# Designing a minibinder against General stress protein 18

A glutamate projects from a helix of General stress protein 18, placing a negative charge beside a patch of small and nonpolar residues. Our starting design, a 72-residue minibinder, lays two of its three helices across this site. All structures and binding outcomes here are computed predictions, and none comes from an assay.

Target sequence: MSRIAVLITDMFEDVEYTEPAGAFRGAGHDLVHVSLSAGETVHGKADQTPVTIDRSVSDVSPDDFDALFIPGGYSPDKLRAHEAPVEFVRRFVESAKPVLSICHAPQLMITAQVLRGRKIAGWKSVAQDIRNAGAEYVDREVVVDGNIVSSRQPDDIPAFVEASLAKLEEASGQEARAAAAGQR

Starting binder: QSSRSRERIALILALLRARRELRRLAAAAGEPPDAEERRYYRAFENGFPIEDGRRFLAFLRRKIEEYRRRQQ

Folding the sequences together gives this model.
């Protein structure tokens, strides 16, 4: 059971949210929608899928969550124009907790300046931006590099979800082993 | 990891793959999701009991088979 922050705003790619969200919930994980303003409803770009925001990014910390999930579409580009979402992403990547990124989601990590030396997949239009940020762009349906699981586009969703669920289980096992070792 | 947890994850992945295949076939035929298909997708979005997932998978597989027959 992981508490997953979903960093999301208007114009997200509907299936890049709905399919992973259903899968993560079906696997027993909890999703908390995080954006600029709590209580607002944001909508997907293709099908106007409504998502109600649970928490403002200004009112939470990566410490409140076990993982970060960033769906694509135009949502990452809108969010990276604001300091608080970018800082939240930077701190999350630096925490070594799972970061689950699809499509345009790397735009946030580029702006957060956390991709130097990393291997990452993303939407093809941001491949050169990823390289300019000091990362190796990898054109595969899923790339796992440390705590970052990344994929390119909707056809990759099954592989993305499989790798994401494995990463979430791995992270929970590490926390359980640390707790069982006993002494914090 | 329990056998129930592994079974649930296997079902989730099968659903995602079947949805992708159905959408590919339907798009090639120029056909958007029908109302029953959209209802299942919304139910999936919210999470599902394992028995509902099995029924959903059977539904998706039937639709896939129907498209494949039309293309023969």
């Amino acid at each position: 059971m992981s508490r997953i922050a979903v960093l999301i705003t208007d114009m997200f790619e509907d299936v890049e949210y709905t399919e992973p969200a259903g899968a993560f919930r079906g696997a027993g994980h909890d999703l908390v929608h995080v954006s600029l303003s709590a209580g607002e409803t944001v909508h997907g770009k293709a099908d106007q899928t409504p998502v109600t925001i649970d928490r403002s990014v200004s009112d939470v910390s990566p410490d409140d969550f076990d993982a970060l999930f960033i769906p694509g579409g135009y949502s990452p580009d809108k969010l990276r124009a604001h300091e608080a979402p970018v800082e939240f992403v930077r701190r999350f990547v630096e925490s070594a907790k799972p970061v689950l990124s699809i499509c345009h989601a790397p735009q946030l990590m580029i702006t957060a300046q956390v991709l130097r030396g990393r291997k990452i997949a993303g939407w093809k239009s941001v491949a050169q931006d990823i390289r300019n940020a000091g990362a190796e762009y990898v054109d595969r349906e899923v790339v796992v590099d440390g705590n970052i699981v990344s994929s390119r586009q909707p056809d990759d969703i099954p592989a993305f979800v499989e790798a994401s669920l494995a990463k979430l289980e791995e992270a929970s096992g590490q926390e359980a082993r640390a707790a069982a070792a006993g002494q914090r | 990891q329990s056998s129930r947890s592994r079974e649930r994850i296997a079902l989730i992945l099968a659903l995602l793959r079947a949805r992708r295949e159905l959408r590919r076939l339907a798009a090639a035929a120029g056909e958007p999701p029908d109302a029953e298909e959209r209802r299942y997708y919304r139910a999936f979005e919210n999470g599902f009991p394992i028995e509902d997932g099995r029924r959903f998978l059977a539904f998706l597989r039937r639709k896939i088979e129907e498209y494949r027959r039309r293309q023969q």

That glutamate is target E19, which initially meets binder L16 and R19 from the first helix and F44 from the second. Nearby, binder I12 covers target A23, G26 and A27. Each variant is made from the best design so far, called the template, and compared with it. Substitutions always refer to the binder.

## The center of the site

What happens with L16A+R19Q+Y41R+F44V? The variant scores far below the template, and its pose shifts. Binder R41 takes over the salt bridge to target E19 from position 19, but A16 retains only target P158, and V44 loses the phenylalanine's contacts with target E19, G22 and A23. Shrinking two central side chains together may remove too much packing.

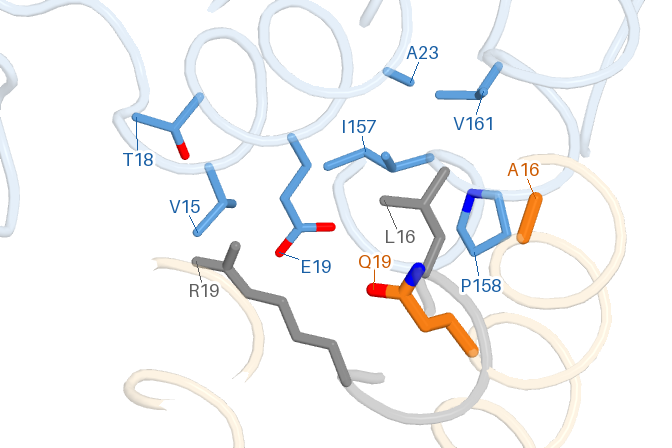
L16A and R19Q near target E19, P158 and V161, with old side chains gray, new ones orange and target residues blue. Dashes in these pictures mark polar contacts in a single prediction; a bond that most other predictions lack is treated as absent in the text.

How does Q1R+L16W+R20N+E45L fare? It is predicted to bind far worse, and the calculation cannot place it reliably. The original leucine fits among target E19, P158 and V161, where tryptophan may be too bulky, although there are no new contacts to confirm this.

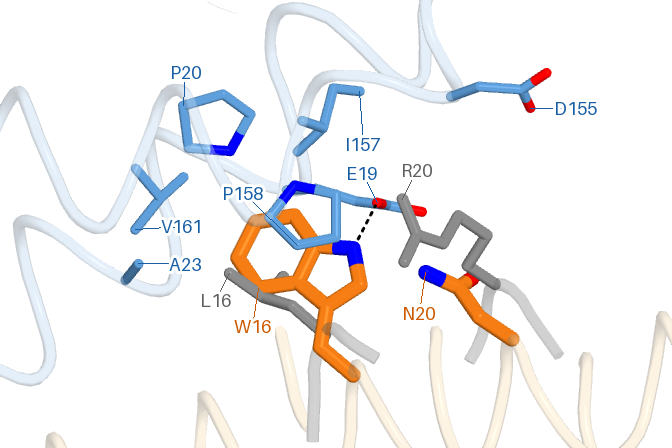
L16W and R20N beside target E19, D155, P158 and V161.

Where does Q1G+R20M+F44M+F48W land? It scores below the template. Binder M20 reaches target E19, I157 and P158, but M44 only grazes target G22, and binder E45 loses its contacts with target T18 and R25. The added packing at position 20 apparently does not offset the losses along the second helix.

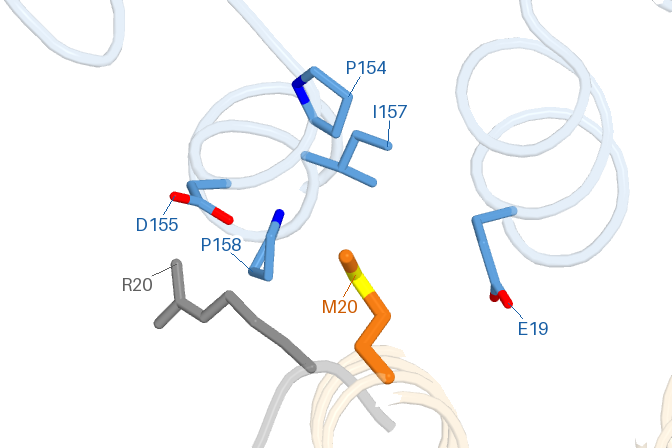
R20M among target E19, I157 and P158.

What follows from Q1N+F44Y+E45T+F48Y? The calculation strongly disfavors it. Binder Y44 keeps target G22 but loses E19 and A23, while T45 lacks the backbone hydrogen bond to target R25. Tyrosine adds just a hydroxyl to phenylalanine, yet that polar tip may fit awkwardly where the ring lies against a helix.

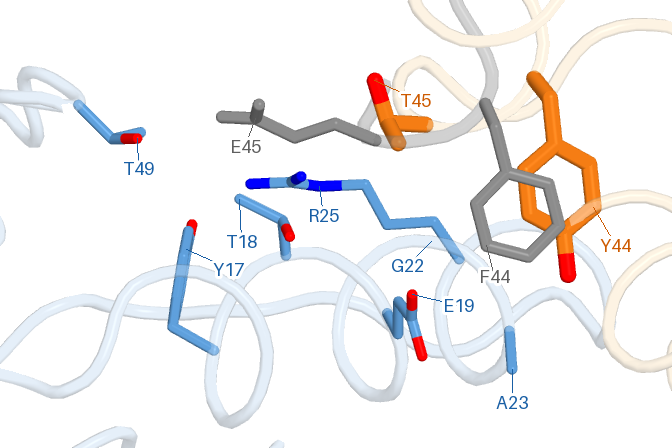
E45T and F44Y near target T18, E19, G22 and R25.

Does R8E+L16I+R20M+E45Y change the picture? It scores about level with the template. Binder I16 still meets target E19 and V161, and Y45 preserves the backbone hydrogen bond to target R25 while adding target T49. Binder E8 loses target G26, but binder R4 now bonds to that residue's backbone. Gains and losses seem to cancel.

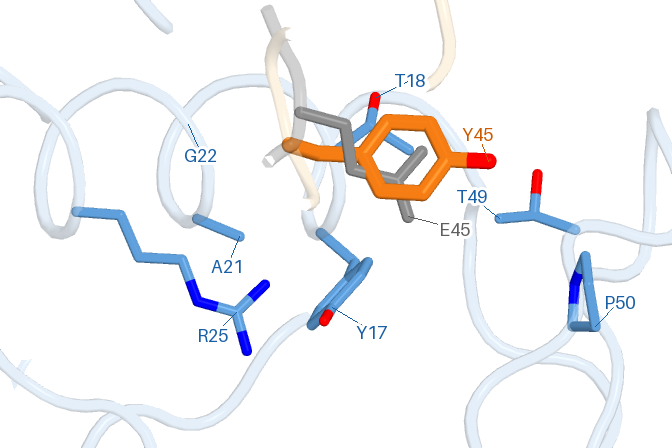
E45Y beside target T18, R25 and T49.

What do the charge reversals in R20E+E45R+G47A do? This variant is expected to be a much weaker binder. Binder E20 still rests on target P158 but brings a negative charge close to target D155, which probably repels it. The backbone bond from position 45 also disappears, and binder L16, R19 and F44 all lose packing against target E19.

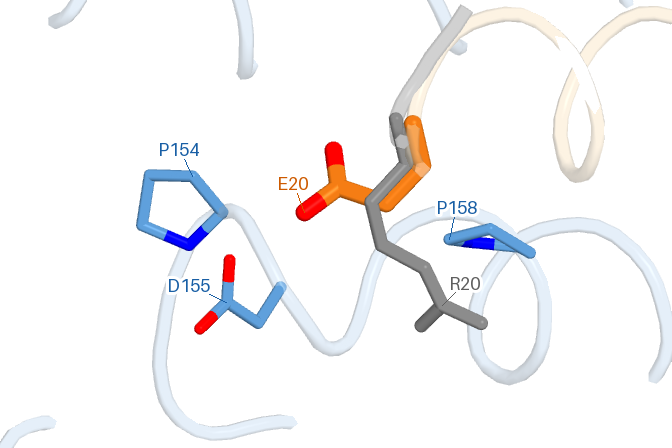
R20E next to target P154, D155 and P158.

How about L16H+R17E+F44K+N46W? It scores far below the template, with no dependable bound arrangement. In the template, binder R17 pairs with target E162, so a glutamate there could turn attraction into repulsion. Two nonpolar contacts at the center also give way to polar side chains, leaving several plausible causes.

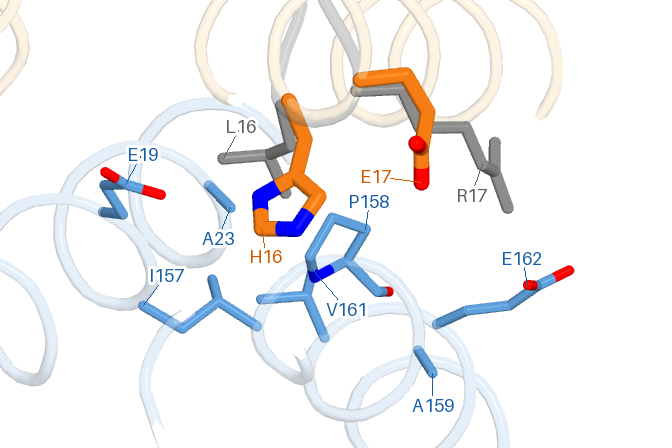
L16H and R17E near target E19, P158 and E162, with the variant laid onto the template's pose.

## The acidic rim and the adjoining patch

What is the effect of I9R+R19Q+R20K+R24K? The variant is predicted to bind better and becomes the template, carrying all four substitutions forward. Binder R9 keeps the contact with target L165 and adds a salt bridge to target E169. Binder K20 stays on target P158 and hydrogen-bonds to the backbone of target D155, which binder K24 brushes.

Binder Q19 gives up the salt bridge to target E19, but binder R23 supplies one and also bonds to the backbone of target P154. Long, positive side chains appear to suit this acidic rim, though no single substitution can claim the gain.

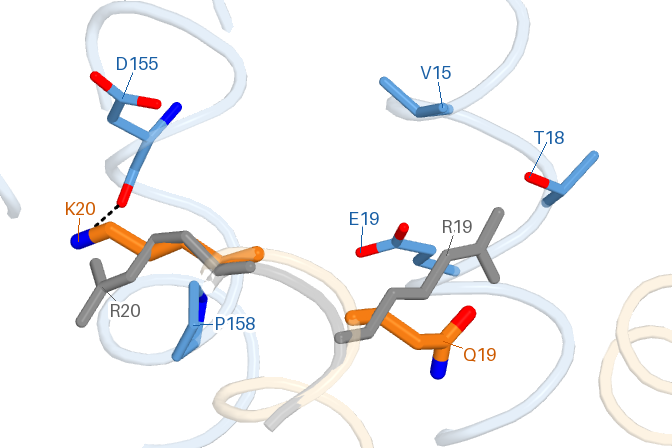
R20K and R19Q near target E19, D155 and P158.

What does L16F+Q19R+F44R+E45Q do to this template? It is predicted to diminish binding sharply, and no trustworthy pose emerges. A ring appears at position 16, where leucine meets target E19, P158 and V161, and another vanishes from over target G22. The two positions probably need different shapes.

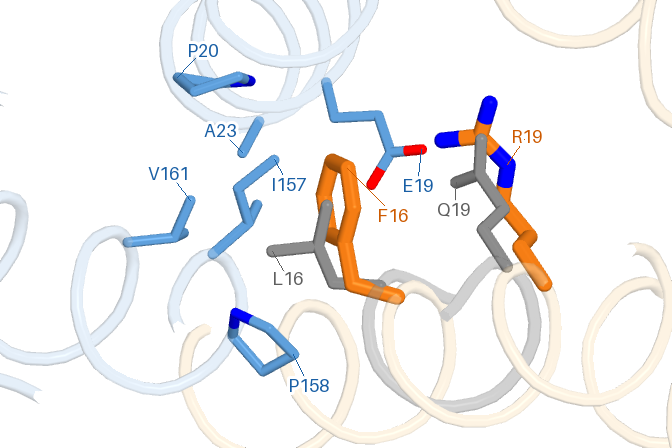
L16F and Q19R beside target E19, I157, P158 and V161.

How does R9A+K20S+R23K+F44Y compare? It scores far lower. The short A9 and S20 lose hold of the target, giving up the links to its E169 and D155. Binder K23 keeps the salt bridge to target E19 but not the bond to target P154. Although Y44 gains hydrogen bonds to the backbone of target E19 and A23, they evidently do not compensate.

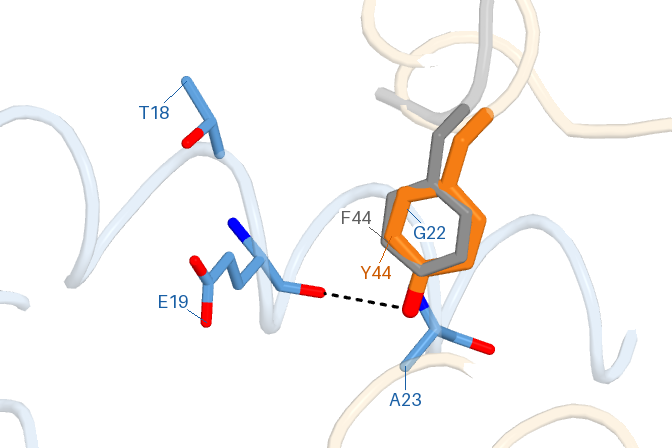
F44Y against target T18, E19, G22 and A23.

What comes of L16A+Y41R+I50L? The calculation favors it, and all three substitutions enter the template. Binder R41 forms a salt bridge with target E19, where tyrosine makes no lasting contact. Binder A16 keeps target P158 while releasing target E19 and V161, perhaps leaving room for the arginine. Binder L50 stays off the interface, and binder F48 settles onto target G26.

L16A and Y41R also occur in the strongly disfavored first variant. Retaining binder F44 may make the difference, although the two designs differ elsewhere too.

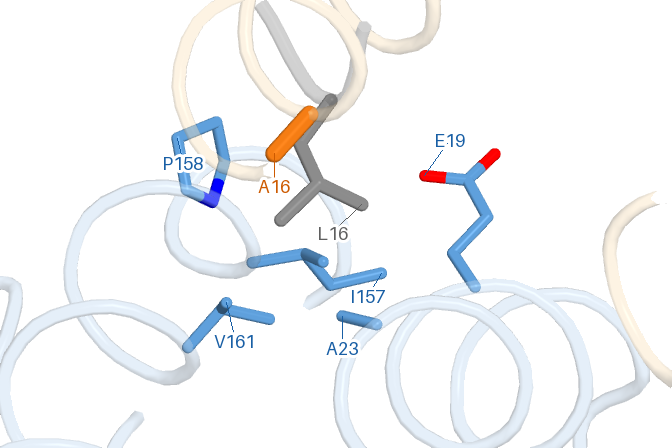
L16A among target E19, A23, P158 and V161.

## The second helix and its neighbors

What happens under F44A+E45A+R55E? Binding is predicted to be far worse. Binder A44 merely skims target T18 and G22, in place of a ring resting on target E19 and G22. Binder A45 preserves the glutamate's contacts, and position 55 has no stable contact either way, so the missing ring is the likeliest cause.

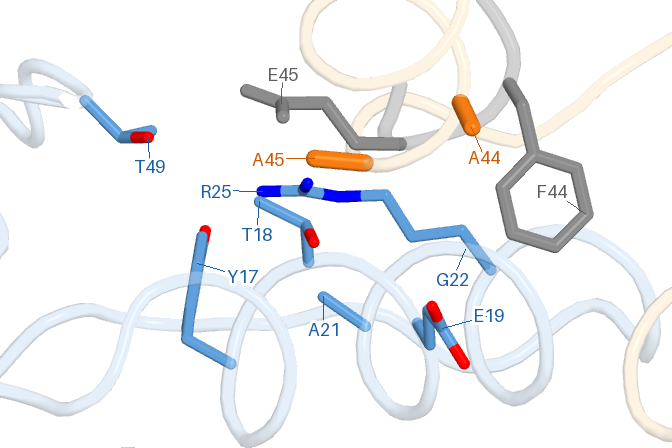
E45A and F44A near target T18, E19, G22 and R25.

Where does R8H+L13Y+R42K+E45D rank? It scores far below the template and cannot be positioned with confidence. Tyrosine might crowd the spot where binder L13 meets target E162, and aspartate tends to destabilize helices, but no modelled contacts settle the cause.

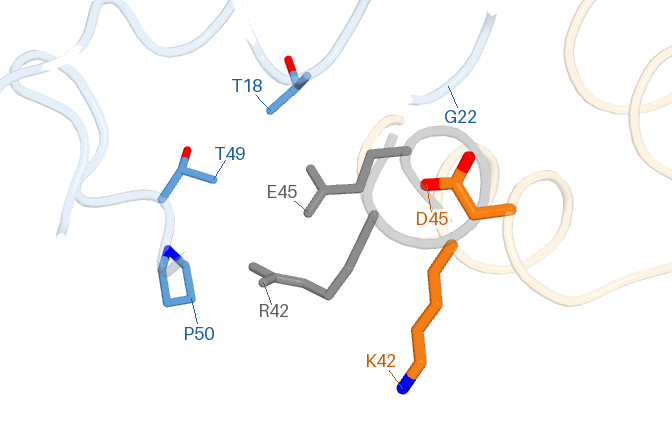
E45D and R42K near target T18, T49 and P50, with the variant laid onto the template's pose.

And R41Q+E45H+N46D+G47E? This combination is heavily disfavored by the calculation. Binder Q41 loses the salt bridge to target E19, which now has the like-charged binder E37 nearby. Binder H45 loses the backbone bond to target R25. A new contact between binder E47 and target G28 seems little compensation.

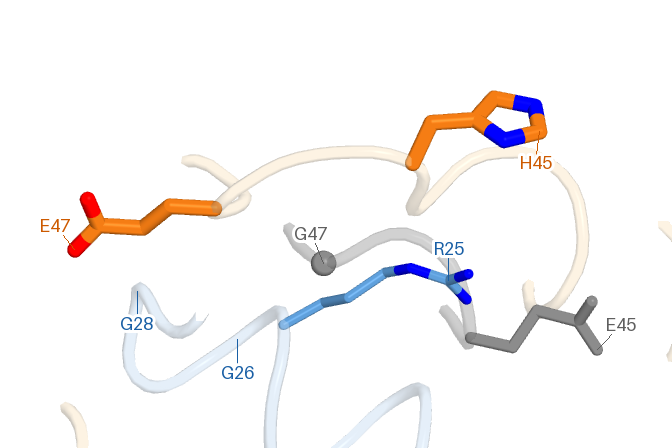
E45H and G47E near target R25, G26 and G28, with the old binder laid onto the new pose.

What do the nonpolar side chains of R9L+Q19I+F44L bring? A much weaker binder is expected, with no reliable pose. Leucine cannot reproduce the salt bridge from binder R9 to target E169, and I19 would offer target E19 no polar partner. The ring at position 44 also goes, so the blame cannot be apportioned.

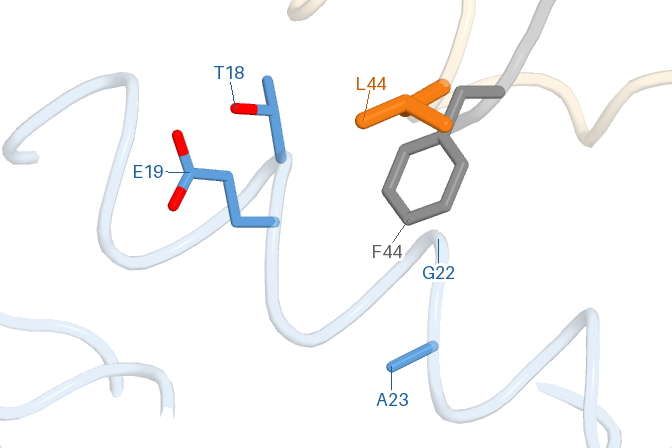
F44L beside target T18, E19, G22 and A23.

How does E21D+E45A+Y67E turn out? Predicted binding is about unchanged, and the template stays. Binder positions 21 and 67 make no sustained contact, while A45 keeps target T18 and the hydrogen bond to target R25, which needs only the binder's backbone. This tolerance of E45A strengthens the suspicion that F44A drives the earlier loss.

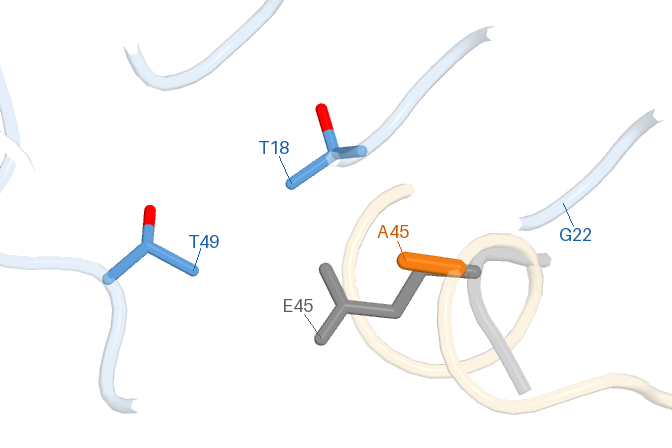
E45A near target T18, G22 and T49.

What results from A16W+R23N+K24Y+G47Y? The variant is predicted to bind far worse, and its placement is uncertain. It removes the charges that pair binder R23 with target E19 and binder K24 with target D155. It also puts large rings at position 16 and in the loop beside target G22, R25 and G26, where space may be short.

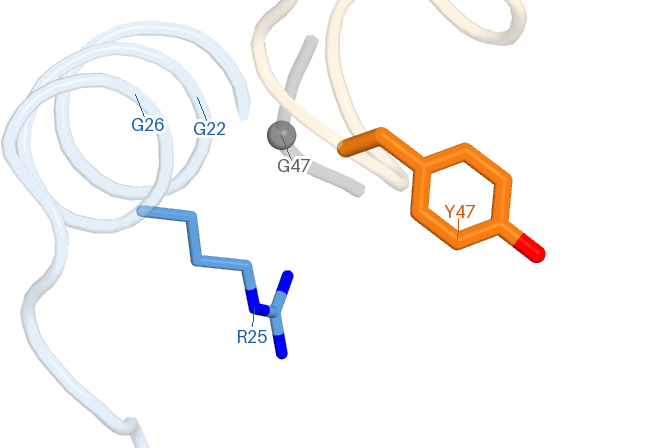
G47Y near target G22, R25 and G26, with the variant laid onto the template's pose.

## The whole interface

The best design overall is the L16A+Y41R+I50L variant, which also inherits I9R+R19Q+R20K+R24K. It is predicted to bind better than the start, with a confidently modelled interface.

Final binder: QSSRSRERRALILALARAQKELRKLAAAAGEPPDAEERRYRRAFENGFPLEDGRRFLAFLRRKIEEYRRRQQ

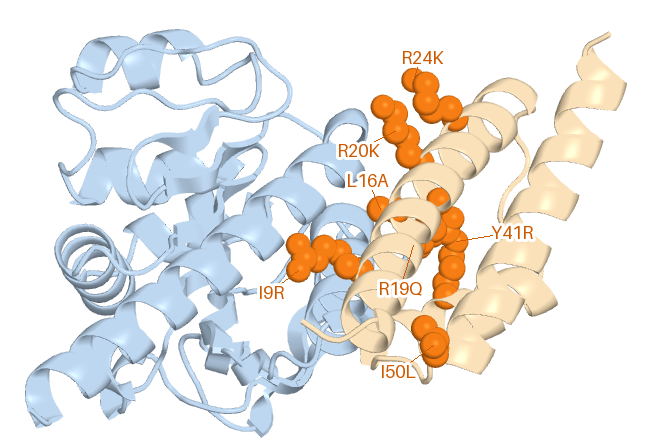
The final complex, with the target pale blue, the binder pale orange and side chains that differ from the start as orange spheres.

The predictions favor positive side chains facing the target's acids: binder R23 and R41 at target E19, binder K20 and K24 at target D155, and binder R9 at target E169. Alongside these, binder I12 covers target A23, G26 and A27, and binder F44 lies over target E19 and G22. Every variant replacing that phenylalanine scores lower, though always with other substitutions present.

At binder position 16, the calculation accepts alanine or a medium aliphatic side chain and disfavors every variant bearing a ring. Position 45 can hold glutamate, alanine or tyrosine, each able to preserve the backbone bond to target R25. The predictions argue against an acid facing target D155, against stripping away the salt bridges and, more tentatively, against replacing the binder's loop residue G47.